The target is a DUF2977 domain-containing protein from Staphylococcus.

Target sequence: MEFQNEDENRNDELKLTLNDKDEVVGYAIIGGISGQIGVSYEKAPANFVDVFSPKYFLYKKGEFEINPDYKEPTNEM

Starting antibody Fv, numbered sequentially along each chain: VH: QVQLKESGPGLVAPSQSLSITCTVSGFSLTLFDVHWVRQPPGKGLEWLGVISHNEKTDYNSALMSRLSINRDNSKSQVFLKLNSLQTDDTAIYYCARGDFFRRLLLEYWGQGTLVTVSA VL: DIQMTQSPASLSASVGETVTITCRASENIDKKLAWYQHKQGKSPQLLVYNADRLAEGVPSRFSGSGSGTQFSLKINSLQPEDFGSYYCQHYRSLPATFGGGTKLEIK

All structures and binding effects described here are computed predictions, and none has been measured.

Round 1 makes two substitutions in CDR-L2, VL N50Q and E56D. VL N50 rests against target E42, while VL E56 only grazes target N47. The result is a predicted loss, so the starting design remains the current lead. The variant cannot be placed reliably on the target, which leaves the cause unclear.

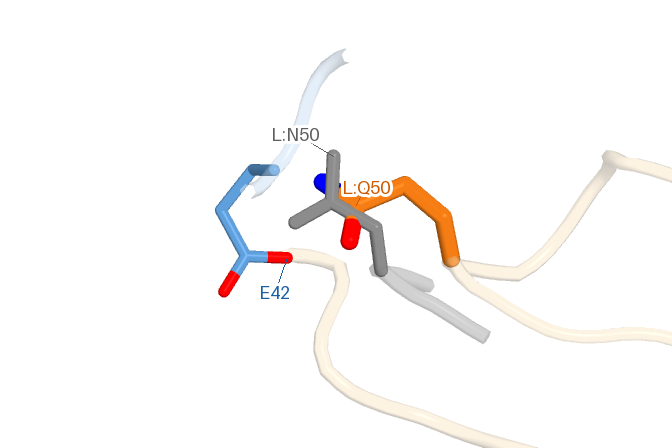
VL N50Q near target E42, with the old side chain in gray, the new one in orange and the target in blue. Throughout, dashed lines are the polar contacts of just the one model drawn; the text follows the consensus of the predictions, so the two can differ.

Round 2 combines VH F100R in CDR-H3 with VL K32N in CDR-L1. VH F100 lies against target I29 and V49 and hydrogen-bonds through its backbone to target R10, and VL K32 forms a salt bridge with target E42. The pair is predicted to destabilize the complex greatly and is dropped. No dependable pose emerges, but giving up a hydrophobic contact and a charge pair together is a plausible cause.

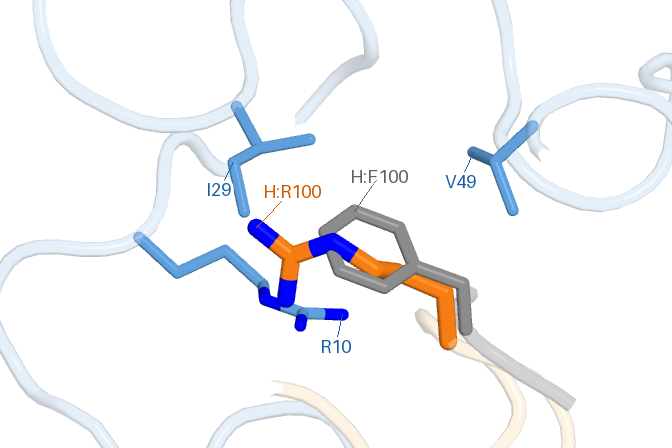
VH F100R laid onto the earlier design's pose, with target R10, I29 and V49.

Round 3 tries VH E107L in CDR-H3, where the glutamate touches target A46 and sits near the like charge of target D50. This brings a predicted gain and becomes the current lead. The leucine contacts target A46 and N47, probably helping by replacing a repelled charge with nonpolar surface. Its neighbors shift too: VH Y108 meets target D50 and VH D99 bonds to the target N47 backbone, although that aspartate now also lies near target D50.

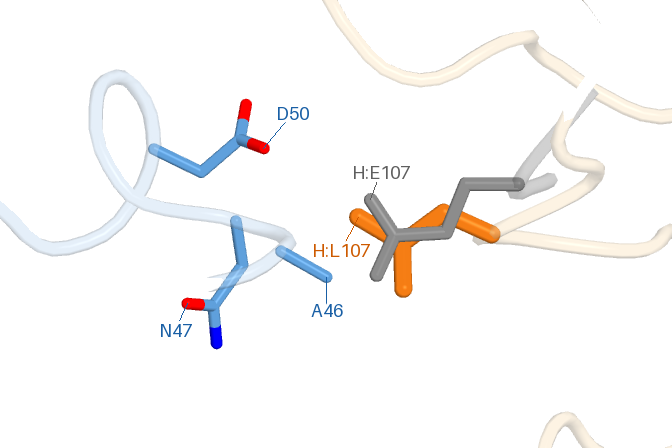
VH E107L with target A46, N47 and D50.

Round 4 places VH T57W at a CDR-H2 position with no steady target contact. Predicted binding is essentially unchanged, and the threonine stays. The tryptophan only brushes target M1, so it likely buries too little surface to matter.

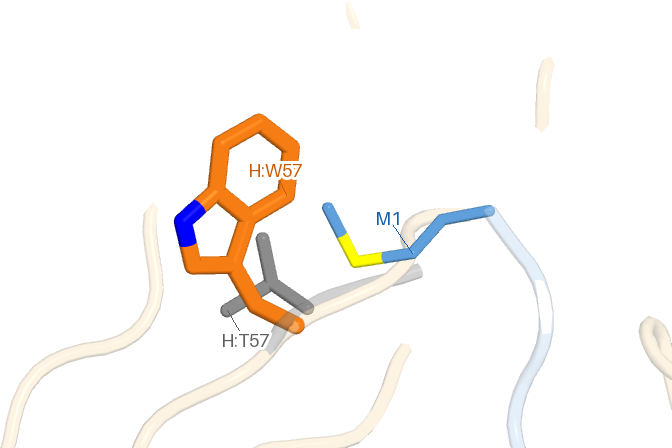
VH T57W with target M1.

Round 5 tests VH R102H in CDR-H3. In the current lead, the arginine hydrogen-bonds to the backbone of target E42, A44 and P45. The substitution is predicted to stabilize the complex and is carried forward. Histidine keeps the bond to target A44 and sits against target E42, suggesting that a compact polar ring fits better than a long, flexible chain. New hydrogen bonds from VH S52, H53 and N54 to target E6 and D7 may also contribute.

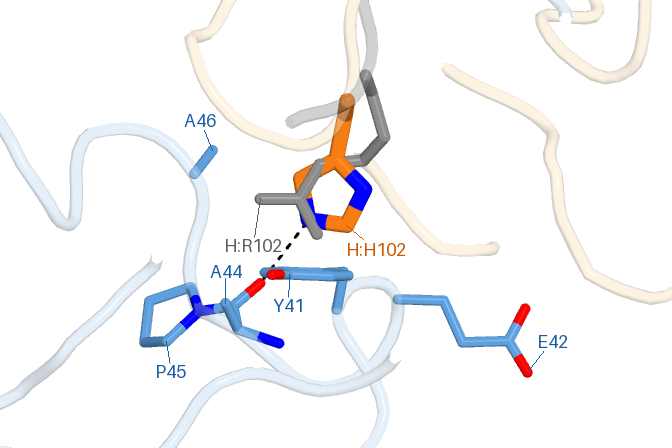
VH R102H with target Y41, E42, A44, P45 and A46.

Round 6 makes VH Y108K, replacing a CDR-H3 tyrosine that leans on target D50. The prediction is neutral, and the current lead stands. The lysine hardly reaches target D50 and forms no salt bridge, which may be why the opposite charge adds nothing.

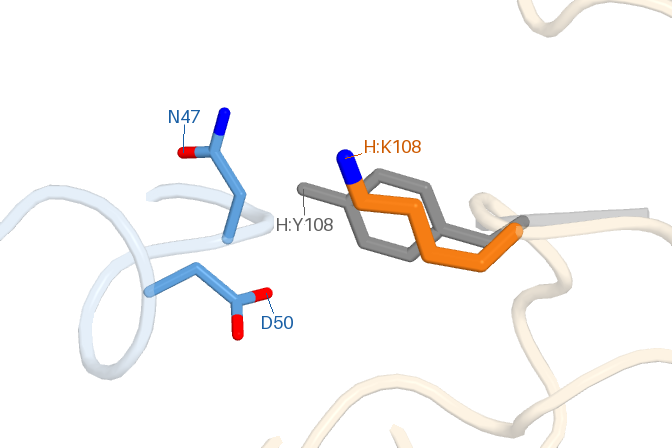
VH Y108K with target N47 and D50.

Round 7 pairs VH S52K in CDR-H2 with VL Y49D in the framework. VH S52 hydrogen-bonds to target E6, while VL Y49 covers target P45 and A46 and bonds to the latter's backbone. Together they give a predicted loss, and neither is kept. The lysine gains a salt bridge with target E6, but the aspartate scarcely touches target A46 and VH N54 loses its hold on target E6. These lost contacts may outweigh the new charge pair.

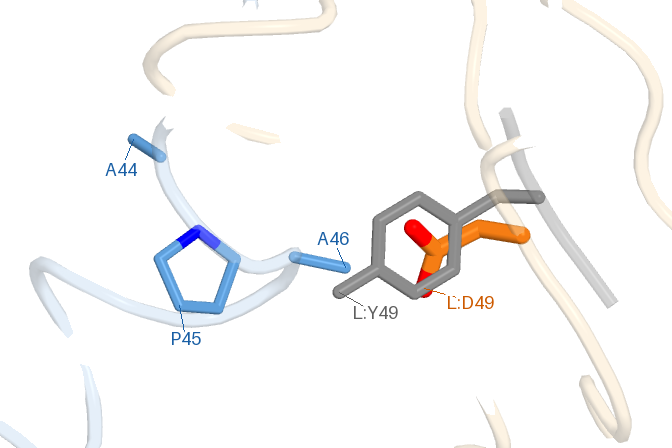
VL Y49D with target A44, P45 and A46.

Round 8 changes that same tyrosine over target P45 and A46 on its own, as VL Y49V. A large predicted loss follows, so the tyrosine is retained. Valine makes no steady target contact, and the links from VL R53 to target E63 and from VL E56 to target N47 disappear. Like aspartate, valine seems too short to do the work of the aromatic ring and its hydroxyl.

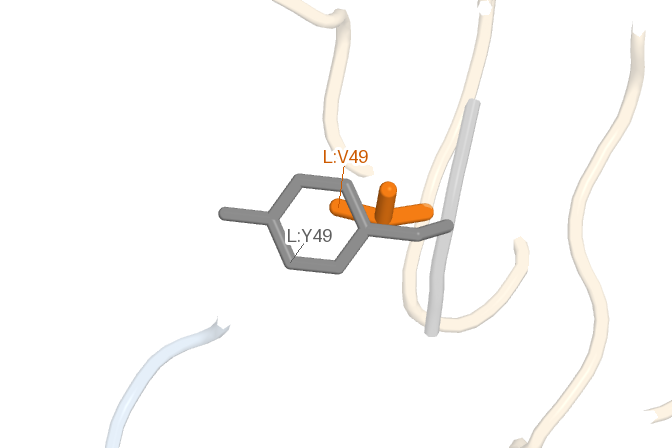
VL Y49V, with the old binder laid onto the new pose.

Round 9 introduces VH N54K and D58A in CDR-H2. VH N54 hydrogen-bonds with target E6 and D7, whereas VH D58 has no steady partner on the target. The pair is predicted to stabilize the complex and becomes the current lead. The lysine lies against target E6 without those hydrogen bonds, and both VH A58 and K56 now touch target F3. Closer packing around that ring and a more positive loop beside an acidic stretch could each help, but the two substitutions cannot be credited separately.

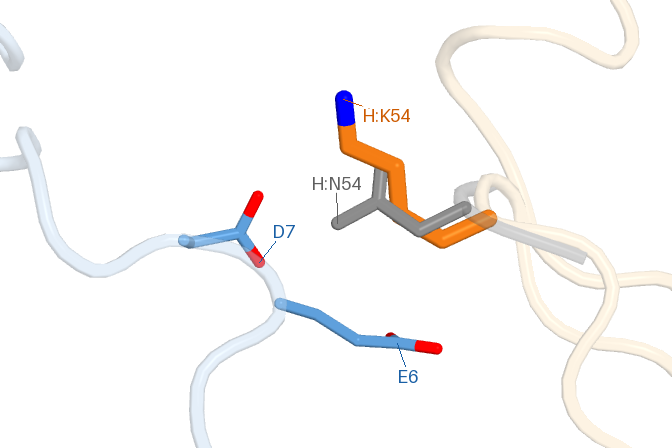
VH N54K with target E6 and D7.

Round 10 combines VH S52L with the reversion VH H102R. The serine touches target F3 and hydrogen-bonds to target E6, and the histidine contacts target E42 and the A44 backbone. The predicted loss is large, and both are discarded. Leucine keeps the contact with target F3 but cannot bond to target E6, while VH V50 and K56 lose touch with the ring. Arginine bonds widely to the target backbone but no longer rests against target E42. Either substitution could be responsible.

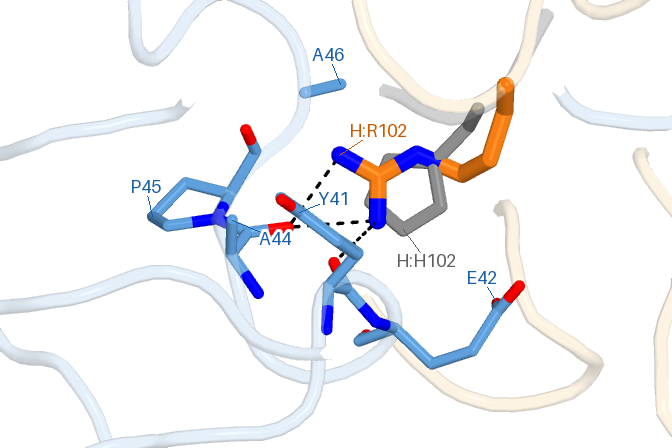
VH H102R with target Y41, E42, A44, P45 and A46.

Round 11 puts VH H102F and R103F into CDR-H3. The histidine engages target E42 and A44, and the arginine lies along target F3 while forming salt bridges with target E6 and D7. This variant is predicted to destabilize the complex severely and is set aside. VH F102 touches target E42 and A46, and VH F103 touches target F3 and Q4. The rings apparently cannot make up for the missing backbone hydrogen bond and salt bridges.

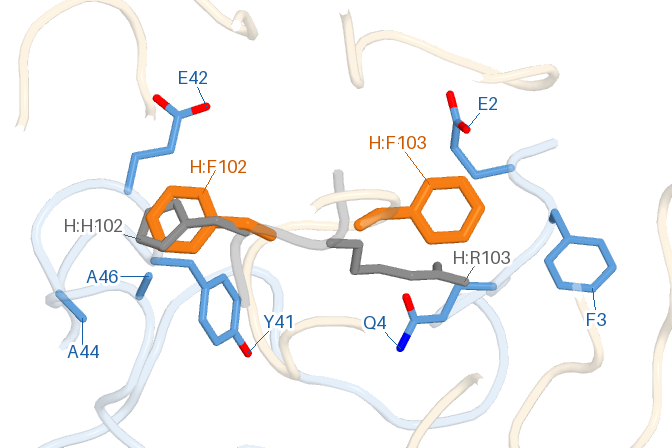
VH H102F and R103F with target residues including F3, Q4, E42, A44 and A46.

Round 12 tries VH S52T, adding a methyl group to the serine that contacts target F3 and E6. The outcome is a predicted loss, so serine stays. Threonine preserves the hydrogen bond to target E6 and touches both residues, yet VH K56 and A58 come away from target F3. The extra bulk may disturb the fit around that ring.

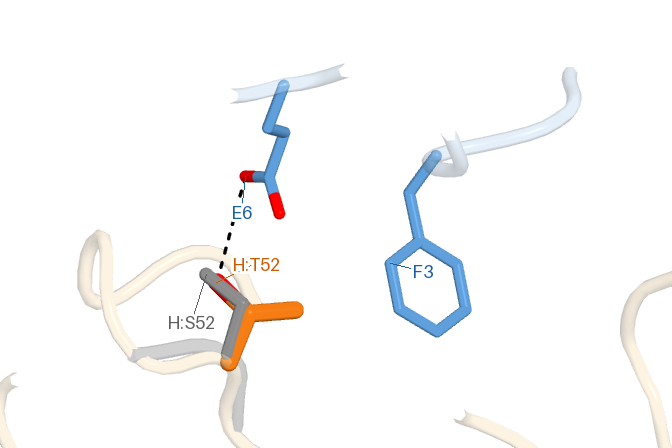
VH S52T with target F3 and E6.

Round 13 joins VH R97N and H102A in CDR-H3. VH R97 forms a salt bridge with target D50, and VH H102 holds target E42 and A44. A large predicted loss leaves the current lead in place. The modelled pose is too uncertain to read, though neither new side chain would be expected to preserve the old polar interaction.

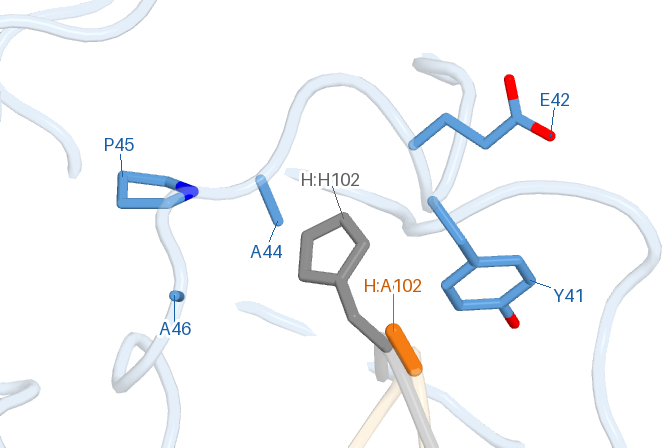
VH H102A with target Y41, E42, A44, P45 and A46.

Round 14 makes VH H102V alone, again replacing the histidine at target E42 and A44. It is predicted to destabilize the complex strongly and is not adopted. Valine still touches target E42 but has no side-chain donor for the target A44 backbone. Across the variants at this position, histidine's advantage seems to come from combining a close fit with that hydrogen bond.

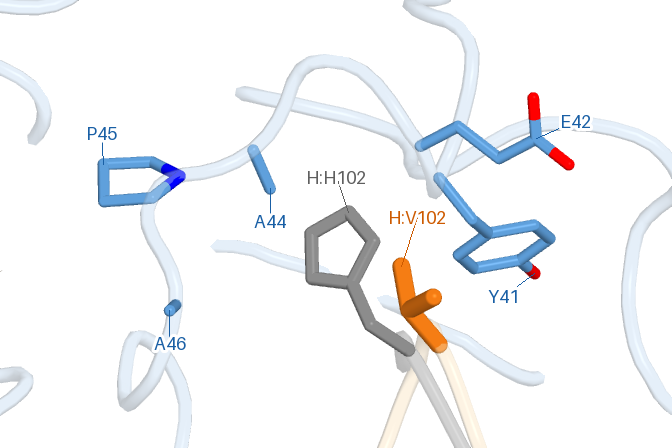
VH H102V with target Y41, E42, A44, P45 and A46.

Round 15 tests VH K54P, at the CDR-H2 lysine lying against target E6. The result is a large predicted loss, and the lysine remains. Proline only skims target E6, and VH K56 and A58 lose their contact with target F3. Its constrained backbone probably reshapes the loop.

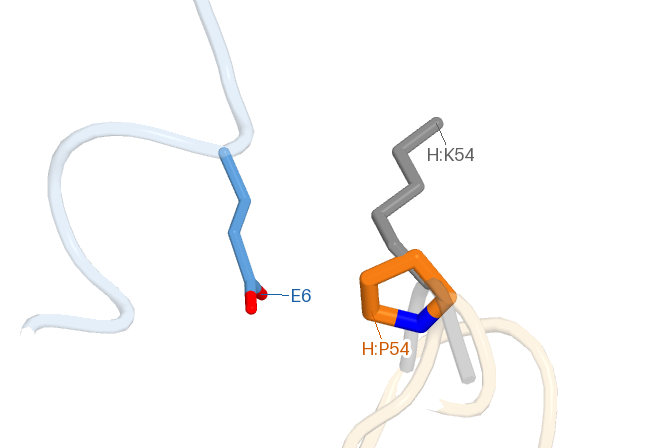
VH K54P with target E6.

Round 16 makes VH L105M in CDR-H3, where the leucine has only a glancing contact with target A46. Predicted binding stays about level, and the current lead is kept. Methionine touches target A46 just as lightly, consistent with a position at the edge of the interface.

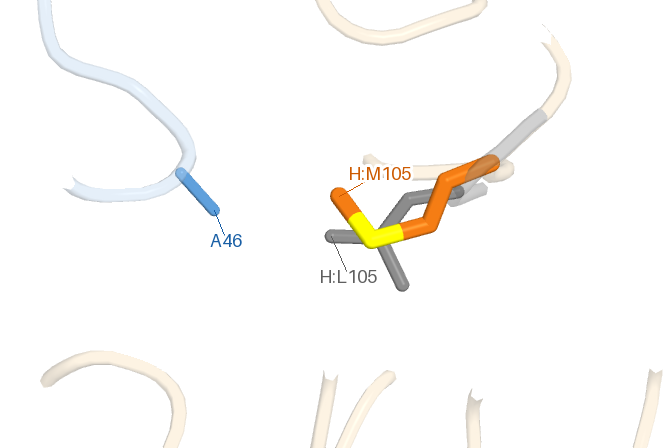
VH L105M with target A46.

The best design overall is the one from round 9. It carries VH N54K, D58A, R102H and E107L with an unchanged VL, and shows a large predicted gain over the start, with a confidently modelled interface.

Final design: VH: QVQLKESGPGLVAPSQSLSITCTVSGFSLTLFDVHWVRQPPGKGLEWLGVISHKEKTAYNSALMSRLSINRDNSKSQVFLKLNSLQTDDTAIYYCARGDFFHRLLLLYWGQGTLVTVSA VL: DIQMTQSPASLSASVGETVTITCRASENIDKKLAWYQHKQGKSPQLLVYNADRLAEGVPSRFSGSGSGTQFSLKINSLQPEDFGSYYCQHYRSLPATFGGGTKLEIK

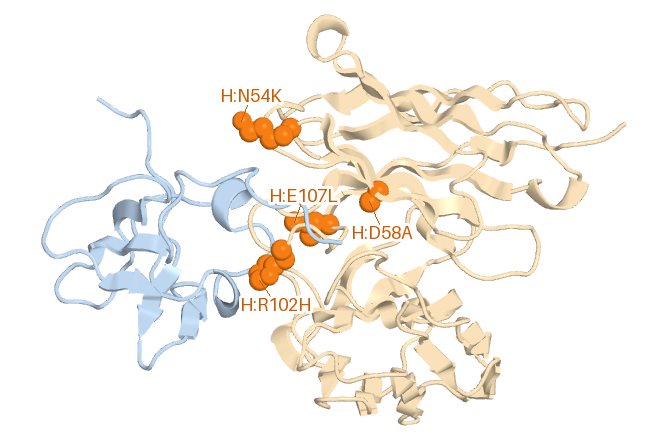
The whole final complex, with the target in pale blue, the binder in pale orange and the side chains that differ from the start as orange spheres.

For this target, the predictions favor aromatic side chains on the nonpolar patches. VH F100 covers target I29 and V49, and VH F101, which is never varied, sits among target L14, I29, Y41, A44, F48 and V49. Along target E42 to A46, they favor polar rings that both fit closely and bond to the backbone, namely histidine at VH 102 and tyrosine at VL 49. Around target F3 and E6, the preferred arrangement is a small serine at VH 52, with lysine at VH 54 and alanine at VH 58 taken together.

The favored design also meets the target's acidic residues with positive charge: VH R97 at target D50, VH R103 at target E6 and D7, VL K32 at target E42 and VL R53 at target E63, although no round isolates any of these residues. Near target D50, leucine is preferred to glutamate at VH 107. The predictions argue against short side chains at VL 49, purely nonpolar ones at VH 102, added bulk at VH 52 and proline at VH 54.